# An antibody Fv against a helical face of an IS200-like transposase

The binder, an antibody Fv, covers one helix and the neighbouring strands of an IS200-like transposase from Pseudomonadota. Along this helix, acidic side chains lie among hydrophobic ones. Every structure and outcome here is computed, and none comes from measurement.

Target sequence: MARLPRIVIPGHPHHITQRGNRRSRVFFDEGDYVLYVDLLSEAALKFGTEIWSYCLMPNHVHLIAVPSDKNGLRETFADAAILAISMHT

Starting design: VH: QVQLQESGPGLVAPSQSLSITCTVSGFSLTFYSVNWVRQPPGKGLEWLGMILSIDLTLYNSALKSRLSISKDNSKSQVFLKMNSLHTDDTARYYCARSRLGSMDYWGQGTTLTVSS VL: DIVLTQSPASLSASVGETVTITCRASGNVGYSLAWYQQKQGKSPQLLVYYVENLADGVPSRFSGSGSGTQYSLKINSLQPDDFGSYYCQHRRSLLATFGGGTKLEIK

Here is the predicted structure of the unmutated complex.
């Protein structure tokens, strides 16, 4: 569900987007935002990714993230994206 | 090890402002959000607000007009400011690390007394 | 606002007994429910998150359960160290709302 850049340059900021299926809501209340940030922060710590900014909207997310290696974005967002989607099903 | 420690003025007059600092160690504020919670003497816990790892702030809606939460990631410090204090604001004030939507590590708390 | 009502407000029990503390929500809080223990004069400590997951270092004699609006904390084989207050907490409409607490006294 996360849309990752095609070219990943470790140590540099990258724009990440995540969207709900059929523009459905990803977040229903502020508790969902906190849960998402907590899950993503744990994954980011695990895989050496920095999150510089968030824009959290009811149906999508924009992020600026800085990976420490070429696979860091994929690994970080695979965990968080799955959990965030499952919160609504 | 993960630690949080609150420091504040102890005693403040009504109508003045409160400023409490939470100093953290053993984790980075760029990865963990921090909550503020208070407890009046002999009473329960009241969530005041939080600052997310990404610098967004959320507030208890009943108190939002009087609260300001900020942080300095490089100093490992989170700040709580509260204006227009009344005696009902007398409480022990805690900071607590957020993890998985819950508060997994808490400071010892600092007591604020609002009195003439 | 989703209000949490804990019951009982206080209870006394003997070492070795099993007790259950309940938390009723005025609306659906789903998995957004945690439990905290606060011993007299100490800071709260996380016991359970996401309804049923034990925090690190919490003994298996503690267990959480529930769904929707009805949640419980069960303490099997009470120990003297379990004395204190217990709070439930949710993160729905008001971002971390606590219940009123349950004071557990050991006979």
């Amino acid at each position: 569900m996360a849309r990752l850049p095609r070219i990943v340059i470790p140590g540099h900021p990258h724009h990440i987007t995540q969207r709900g299926n059929r523009r459905s809501r990803v977040f229903f209340d502020e508790g969902d935002y906190v849960l998402y940030v907590d899950l993503l922060s744990e994954a980011a710590l695990k895989f050496g990714t920095e999150i510089w900014s968030y824009c959290l909207m009811p149906n999508h997310v924009h992020l600026i993230a800085v990976p420490s290696d070429k696979n860091g974005l994929r690994e970080t967002f695979a965990d968080a994206a799955i959990l965030a989607i499952s919160m609504h099903t | 090890q993960v630690q949080l420690q609150e420091s504040g003025p102890g005693l403040v007059a009504p109508s003045q402002s409160l400023s409490i600092t939470c100093t953290v160690s053993g984790f980075s504020l760029t990865f963990y959000s921090v909550n503020w919670v208070r407890q009046p003497p002999g009473k329960g816990l009241e969530w005041l607000g939080m600052i997310l790892s990404i610098d967004l702030t959320l507030y208890n809606s009943a108190l939002k007009s009087r609260l300001s939460i900020s942080k300095d990631n490089s100093k490992s410090q989170v700040f709580l400011k509260m204006n227009s204090l009344h005696t009902d604001d007398t409480a022990r004030y805690y900071c607590a690390r957020s993890r998985l939507g819950s508060m997994d590590y808490w400071g010892q708390g600092t007591t604020l007394t609002v009195s003439s | 606002d989703i209000v949490l009502t804990q019951s009982p407000a206080s209870l006394s029990a003997s070492v070795g007994e099993t007790v259950t503390i309940t938390c009723r929500a005025s609306g659906n809080v789903g998995y957004s429910l945690a439990w905290y223990q606060q011993k007299q004069g100490k800071s709260p400590q996380l016991l359970v998150y996401y309804v049923e997951n034990l925090a690190d270092g919490v003994p298996s004699r503690f267990s959480g359960s529930g769904s929707g609006t009805q949640y419980s904390l069960k303490i099997n084989s009470l120990q003297p160290d379990d004395f204190g207050s217990y709070y439930c907490q949710h993160r729905r409409s008001l971002l971390a709302t606590f219940g009123g607490g349950t004071k557990l006294e050991i006979k």

Binder residues carry H: or L: for the heavy or light chain, and target residues have no prefix. Numbering is sequential along each chain.

Initially, CDR-H1 lies over A44 and L45, CDR-H2 covers V37, CDR-H3 faces D38 and E42, and CDR-L3 reaches D29 and V34. Each variant is built on and compared with the template, the best design so far.

## The loops along the helix

The first variant is H:F31N, in CDR-H1. The phenylalanine rests against A44 and L45, and its backbone hydrogen-bonds to S41. The variant is predicted to bind more weakly and cannot be placed reliably on the target. A small, polar asparagine probably covers this hydrophobic patch poorly.

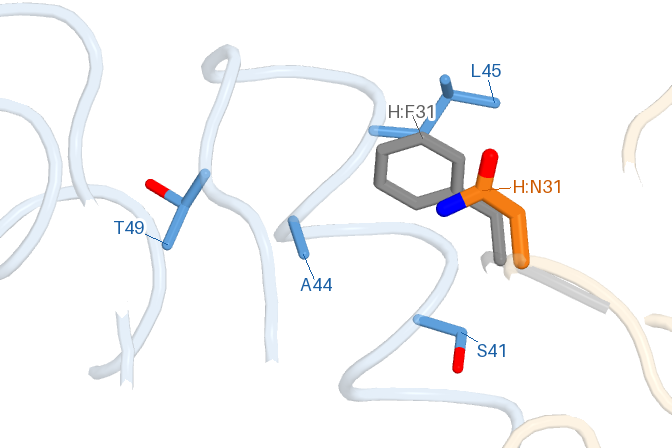
H:F31N near S41, A44 and L45, with the old side chain gray, the new one orange and target residues blue. Only one of the repeated predictions is pictured each time, with dashes for its possible hydrogen bonds; only those that persist from model to model count as bonds in the text.

H:L52M/H:R99Y/L:Y31W changes a leucine touching V37, an arginine salt-bridged to E42 and a tyrosine touching M87. The modelled interface deteriorates, leaving the binding geometry uncertain. Tyrosine cannot supply the charge that pairs with E42, although any of the mutations could be responsible.

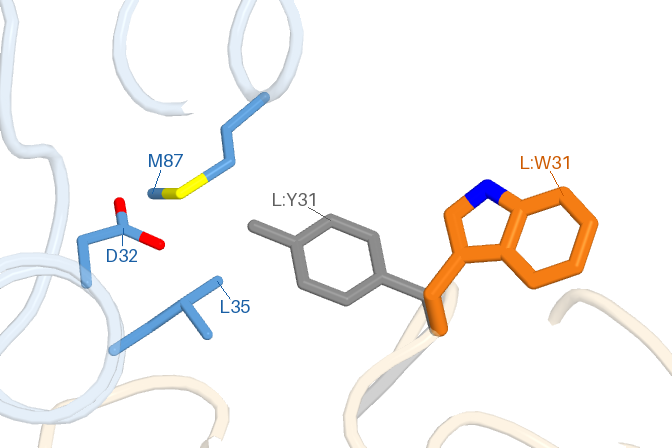
L:Y31W, overlaid on the template's pose, near D32, L35 and M87.

In H:L52Q/H:S102N/L:L95Y, only the CDR-H2 leucine has a consistent target partner, V37. Predicted binding is worse, and no dependable pose emerges. Glutamine may be too polar beside valine, but its effect is not isolated.

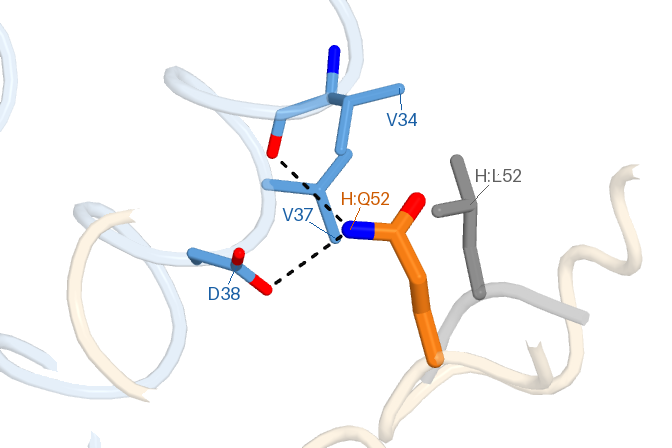
H:L52Q beside V34, V37 and D38.

H:M50Y/H:S102N/L:R91H replaces the methionine and arginine that lie against V34, plus a CDR-H3 serine without a lasting contact. This variant is expected to bind more weakly. Its placement is unclear, so poorly fitting rings around V34 are only one possible cause.

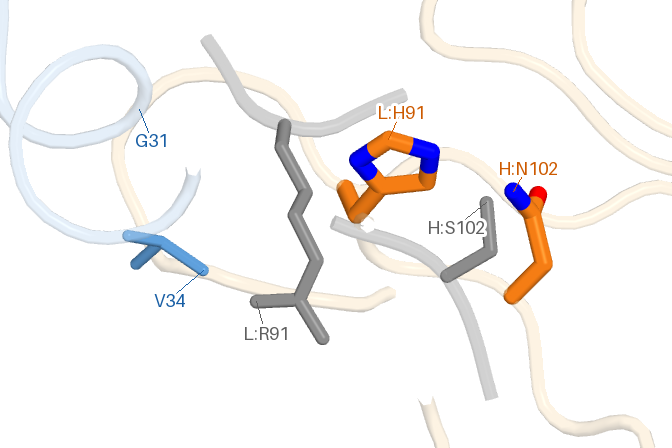
L:R91H and H:S102N with G31 and V34.

H:L58Q alters a CDR-H2 leucine that only grazes V34. The modelled interface deteriorates, and the new contacts cannot be assigned. So marginal a contact does not readily explain the loss.

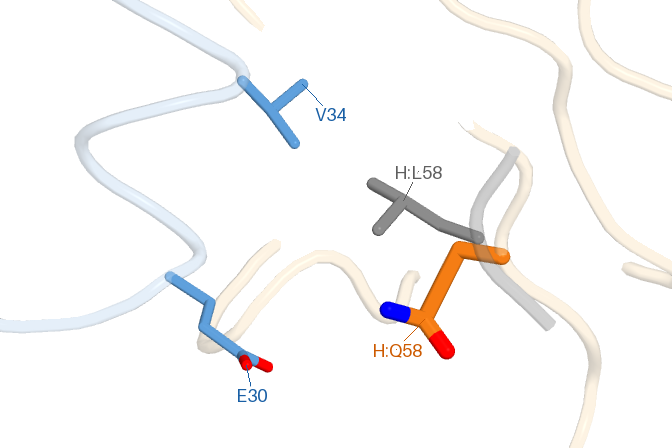
H:L58Q near E30 and V34.

H:S98A removes the CDR-H3 hydroxyl that hydrogen-bonds to D38. The Fv is predicted to bind worse, with no well-defined pose, which suggests that the hydroxyl helps seat this design. The starting design remains the template.

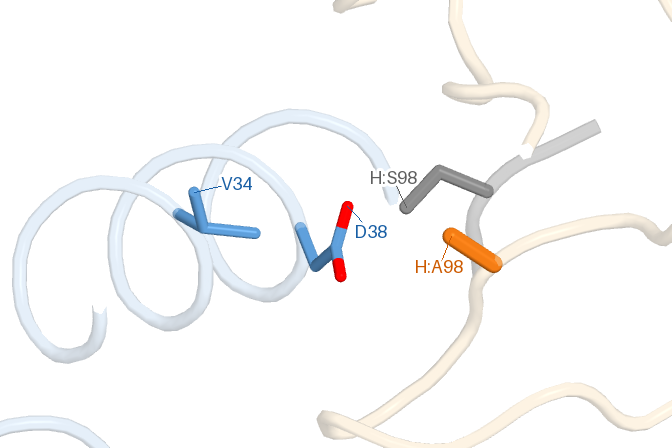
H:S98A beside V34 and D38.

## CDR-H1 and CDR-H2, where helix meets strand

H:S53F puts an aromatic ring in place of a CDR-H2 serine that hydrogen-bonds to S41. The modelled interface improves, and this variant becomes the template. The ring lies against V37, S41 and I51, and bridging helix and strand with a hydrophobic group probably outweighs the lost hydrogen bond. Elsewhere, H:Y32 and H:R99 gain packing against E42 and H:I54 reaches the target's S53, while H:L100 leaves L39.

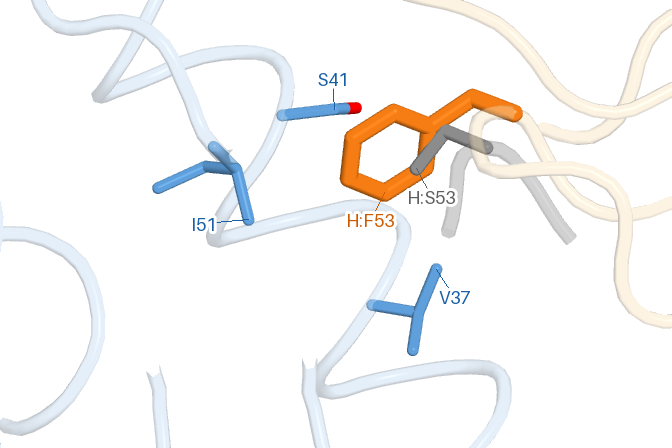
H:S53F with V37, S41 and I51.

H:T30V/H:F31Y/H:D55G revisits the phenylalanine over A44 and L45, along with two residues that lack stable target contacts. The result is predicted to bind more tightly, and all three mutations are carried forward. H:Y31 keeps the phenylalanine's contacts and adds a hydrogen bond to the T49 backbone, while H:V30 and H:G55 remain unengaged. Unlike asparagine, tyrosine offers a polar group without giving up the ring. That is a plausible source of the gain, though the other mutations may contribute.

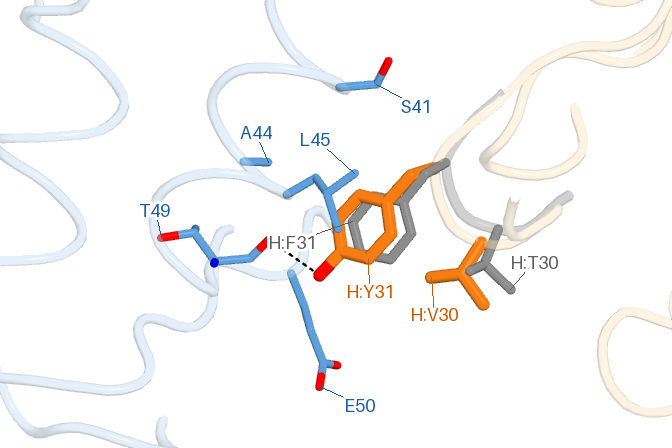
H:F31Y and H:T30V near A44, L45, T49 and E50.

Next comes H:Y32L, at a tyrosine that now leans on E42 and hydrogen-bonds to it. This variant is predicted to bind better and takes over as the template. Leucine settles against L45, and the Fv shifts: H:V30 meets E50, H:Y31 meets G48 and H:F53 reaches L40. The hydrogen bonds from H:Y31 to T49 and from H:S98 to D38 disappear, as does the contact of H:M50 with V34. Closer packing appears to compensate, so a bond that is useful in one pose may be dispensable in another.

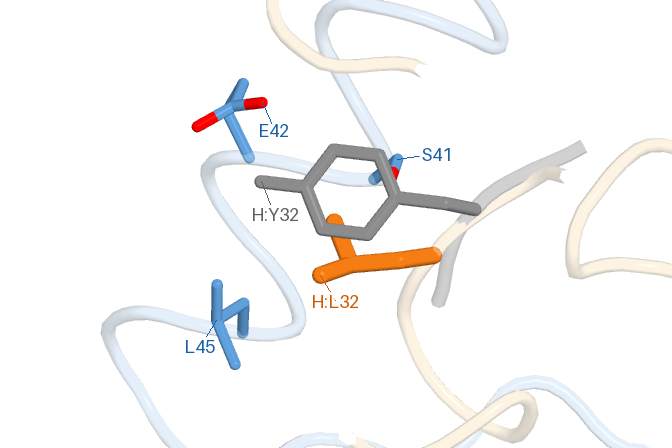
H:Y32L beside S41, E42 and L45.

H:I54R introduces a charge where isoleucine nestles among V37, I51 and Y54. Predicted binding is far worse, and the model finds no convincing placement. A long, charged side chain is probably costly to bury in this largely nonpolar patch.

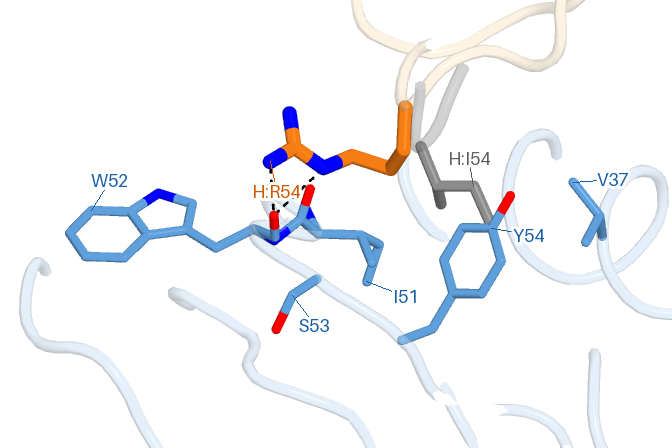
H:I54R with V37, I51 and Y54.

H:L32H/H:D104N/L:V29I changes the leucine on L45 and two residues with no regular target partner. The modelled interface deteriorates. Histidine only brushes S41 and L45, H:Y31 loses G48, and the other new side chains still do not engage the target. Looser CDR-H1 packing is the likely cause.

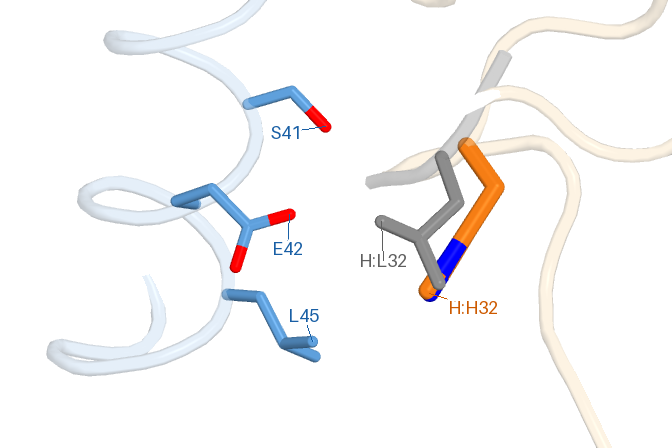
H:L32H, from the triple variant, near S41, E42 and L45.

H:L32H alone replaces that same leucine against L45. It is predicted to bind more weakly, with the same glancing contacts and the same loss at G48. Histidine is therefore enough to cause a decline. Since leucine also outperforms tyrosine, this position seems to prefer an aliphatic side chain to a ring bearing polar atoms.

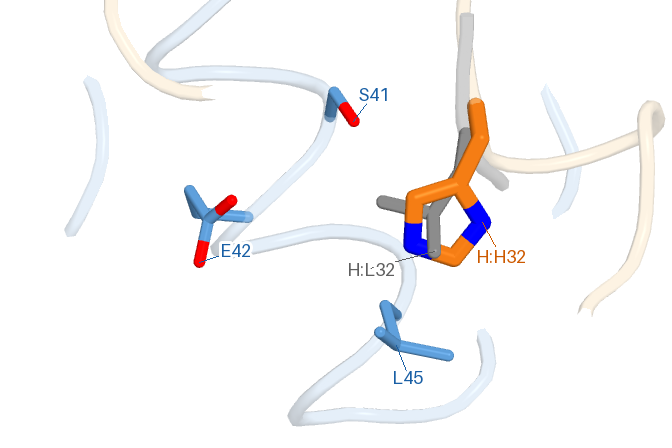
The single mutation H:L32H with S41, E42 and L45.

## The light chain and the start of the helix

H:L32H/L:V29I/L:L94I combines changes at the L45 contact and the unengaged CDR-L1 valine with one at a CDR-L3 leucine touching E30 and V34. The modelled interface deteriorates sharply. Histidine again only skims the helix, and L:I94 keeps E30 but loses V34. Packing also disappears between H:V30 and E50, H:Y31 and G48, and H:L100 and E42. Meanwhile H:M50 returns to V34, and H:S98 and the H:L100 backbone hydrogen-bond to D38. These recovered contacts apparently cannot offset the losses.

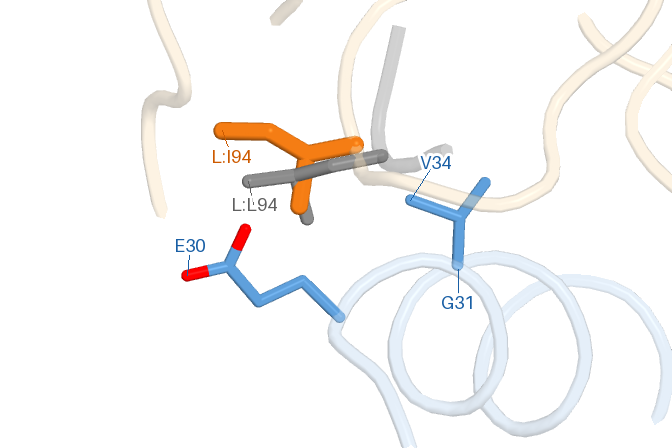
L:L94I, from the triple variant, near E30, G31 and V34.

L:L94I by itself swaps the leucine on E30 and V34 for its isomer. Predicted binding is essentially unchanged, and the template stays. Isoleucine preserves the contacts, so the preceding large decline probably reflects the combination of mutations.

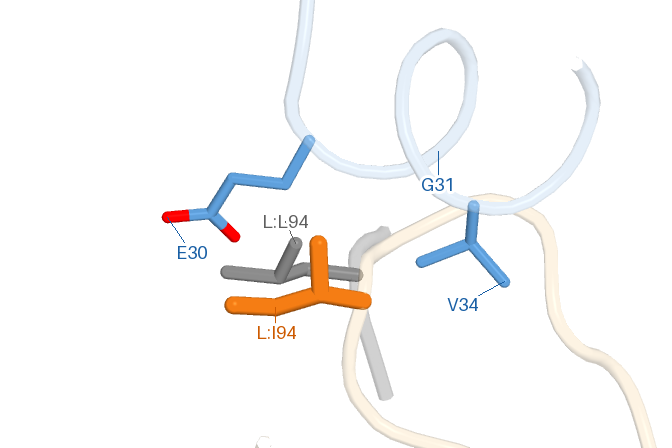
The single mutation L:L94I with E30, G31 and V34.

L:Y50I/L:R92Y/L:S93T replaces a tyrosine grazing L35, an arginine now salt-bridged to D32 and a serine in faint contact with G31. The modelled interface holds about level, and the mutations are not kept. L:Y92 lies against D29 and G31, hydrogen-bonding to D29 and, backbone to backbone, to G31. L:T93 meets E30, while L:I50 makes no lasting contact. L:Y31 gains packing against L35 and D38 and a hydrogen bond to D38, but H:I54 loses V37. The gains may simply balance the lost salt bridge and packing.

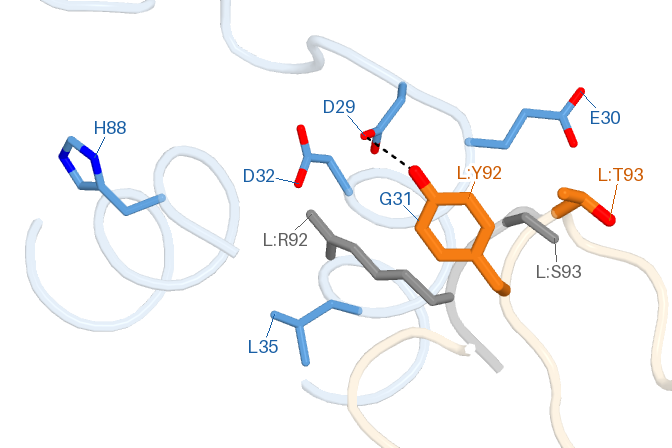
L:R92Y and L:S93T near D29, E30, G31 and D32.

## The whole interface

The best design carries H:T30V/H:F31Y/H:Y32L/H:S53F/H:D55G with the original light chain. It is predicted to bind far better than the starting design, although confidence in its modelled interface is moderate.

Final design: VH: QVQLQESGPGLVAPSQSLSITCTVSGFSLVYLSVNWVRQPPGKGLEWLGMILFIGLTLYNSALKSRLSISKDNSKSQVFLKMNSLHTDDTARYYCARSRLGSMDYWGQGTTLTVSS VL: DIVLTQSPASLSASVGETVTITCRASGNVGYSLAWYQQKQGKSPQLLVYYVENLADGVPSRFSGSGSGTQYSLKINSLQPDDFGSYYCQHRRSLLATFGGGTKLEIK

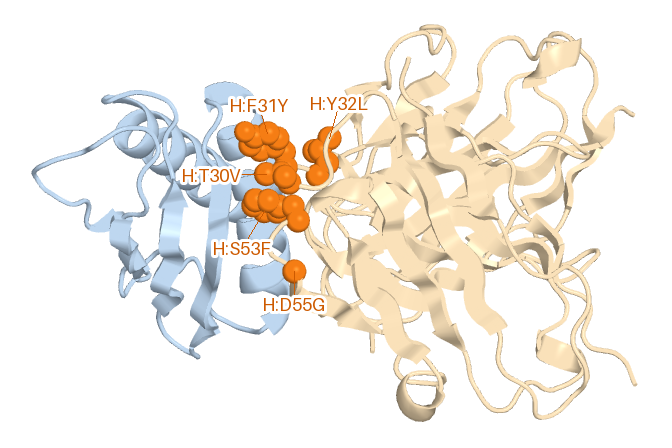
The final complex, with the target pale blue, the binder pale orange and side chains that differ from the start as orange spheres.

The predictions favor hydrophobic coverage where the helix meets the strands. In CDR-H1, that means an aromatic ring at H:31 over A44 and L45, and leucine at H:32 against L45. In CDR-H2, it means phenylalanine at H:53 spanning V37, L40, S41 and I51, flanked by nonpolar H:L52 and H:I54, with H:L56 on Y54.

Arginines complement the acidic residues: H:R99 pairs with E42, L:R91 with D38 and L:R92 with D32. None is tested alone, and L:R92 can give way to tyrosine alongside other mutations. At L:94, leucine and isoleucine serve about equally in the final template.

The predictions argue against a small polar residue at H:31, histidine at H:32 and, most strongly, arginine at H:54. In the starting design they also favor keeping H:L58 and H:S98. Overall, they reward snug nonpolar packing by CDR-H1 and CDR-H2, even at the price of a hydrogen bond.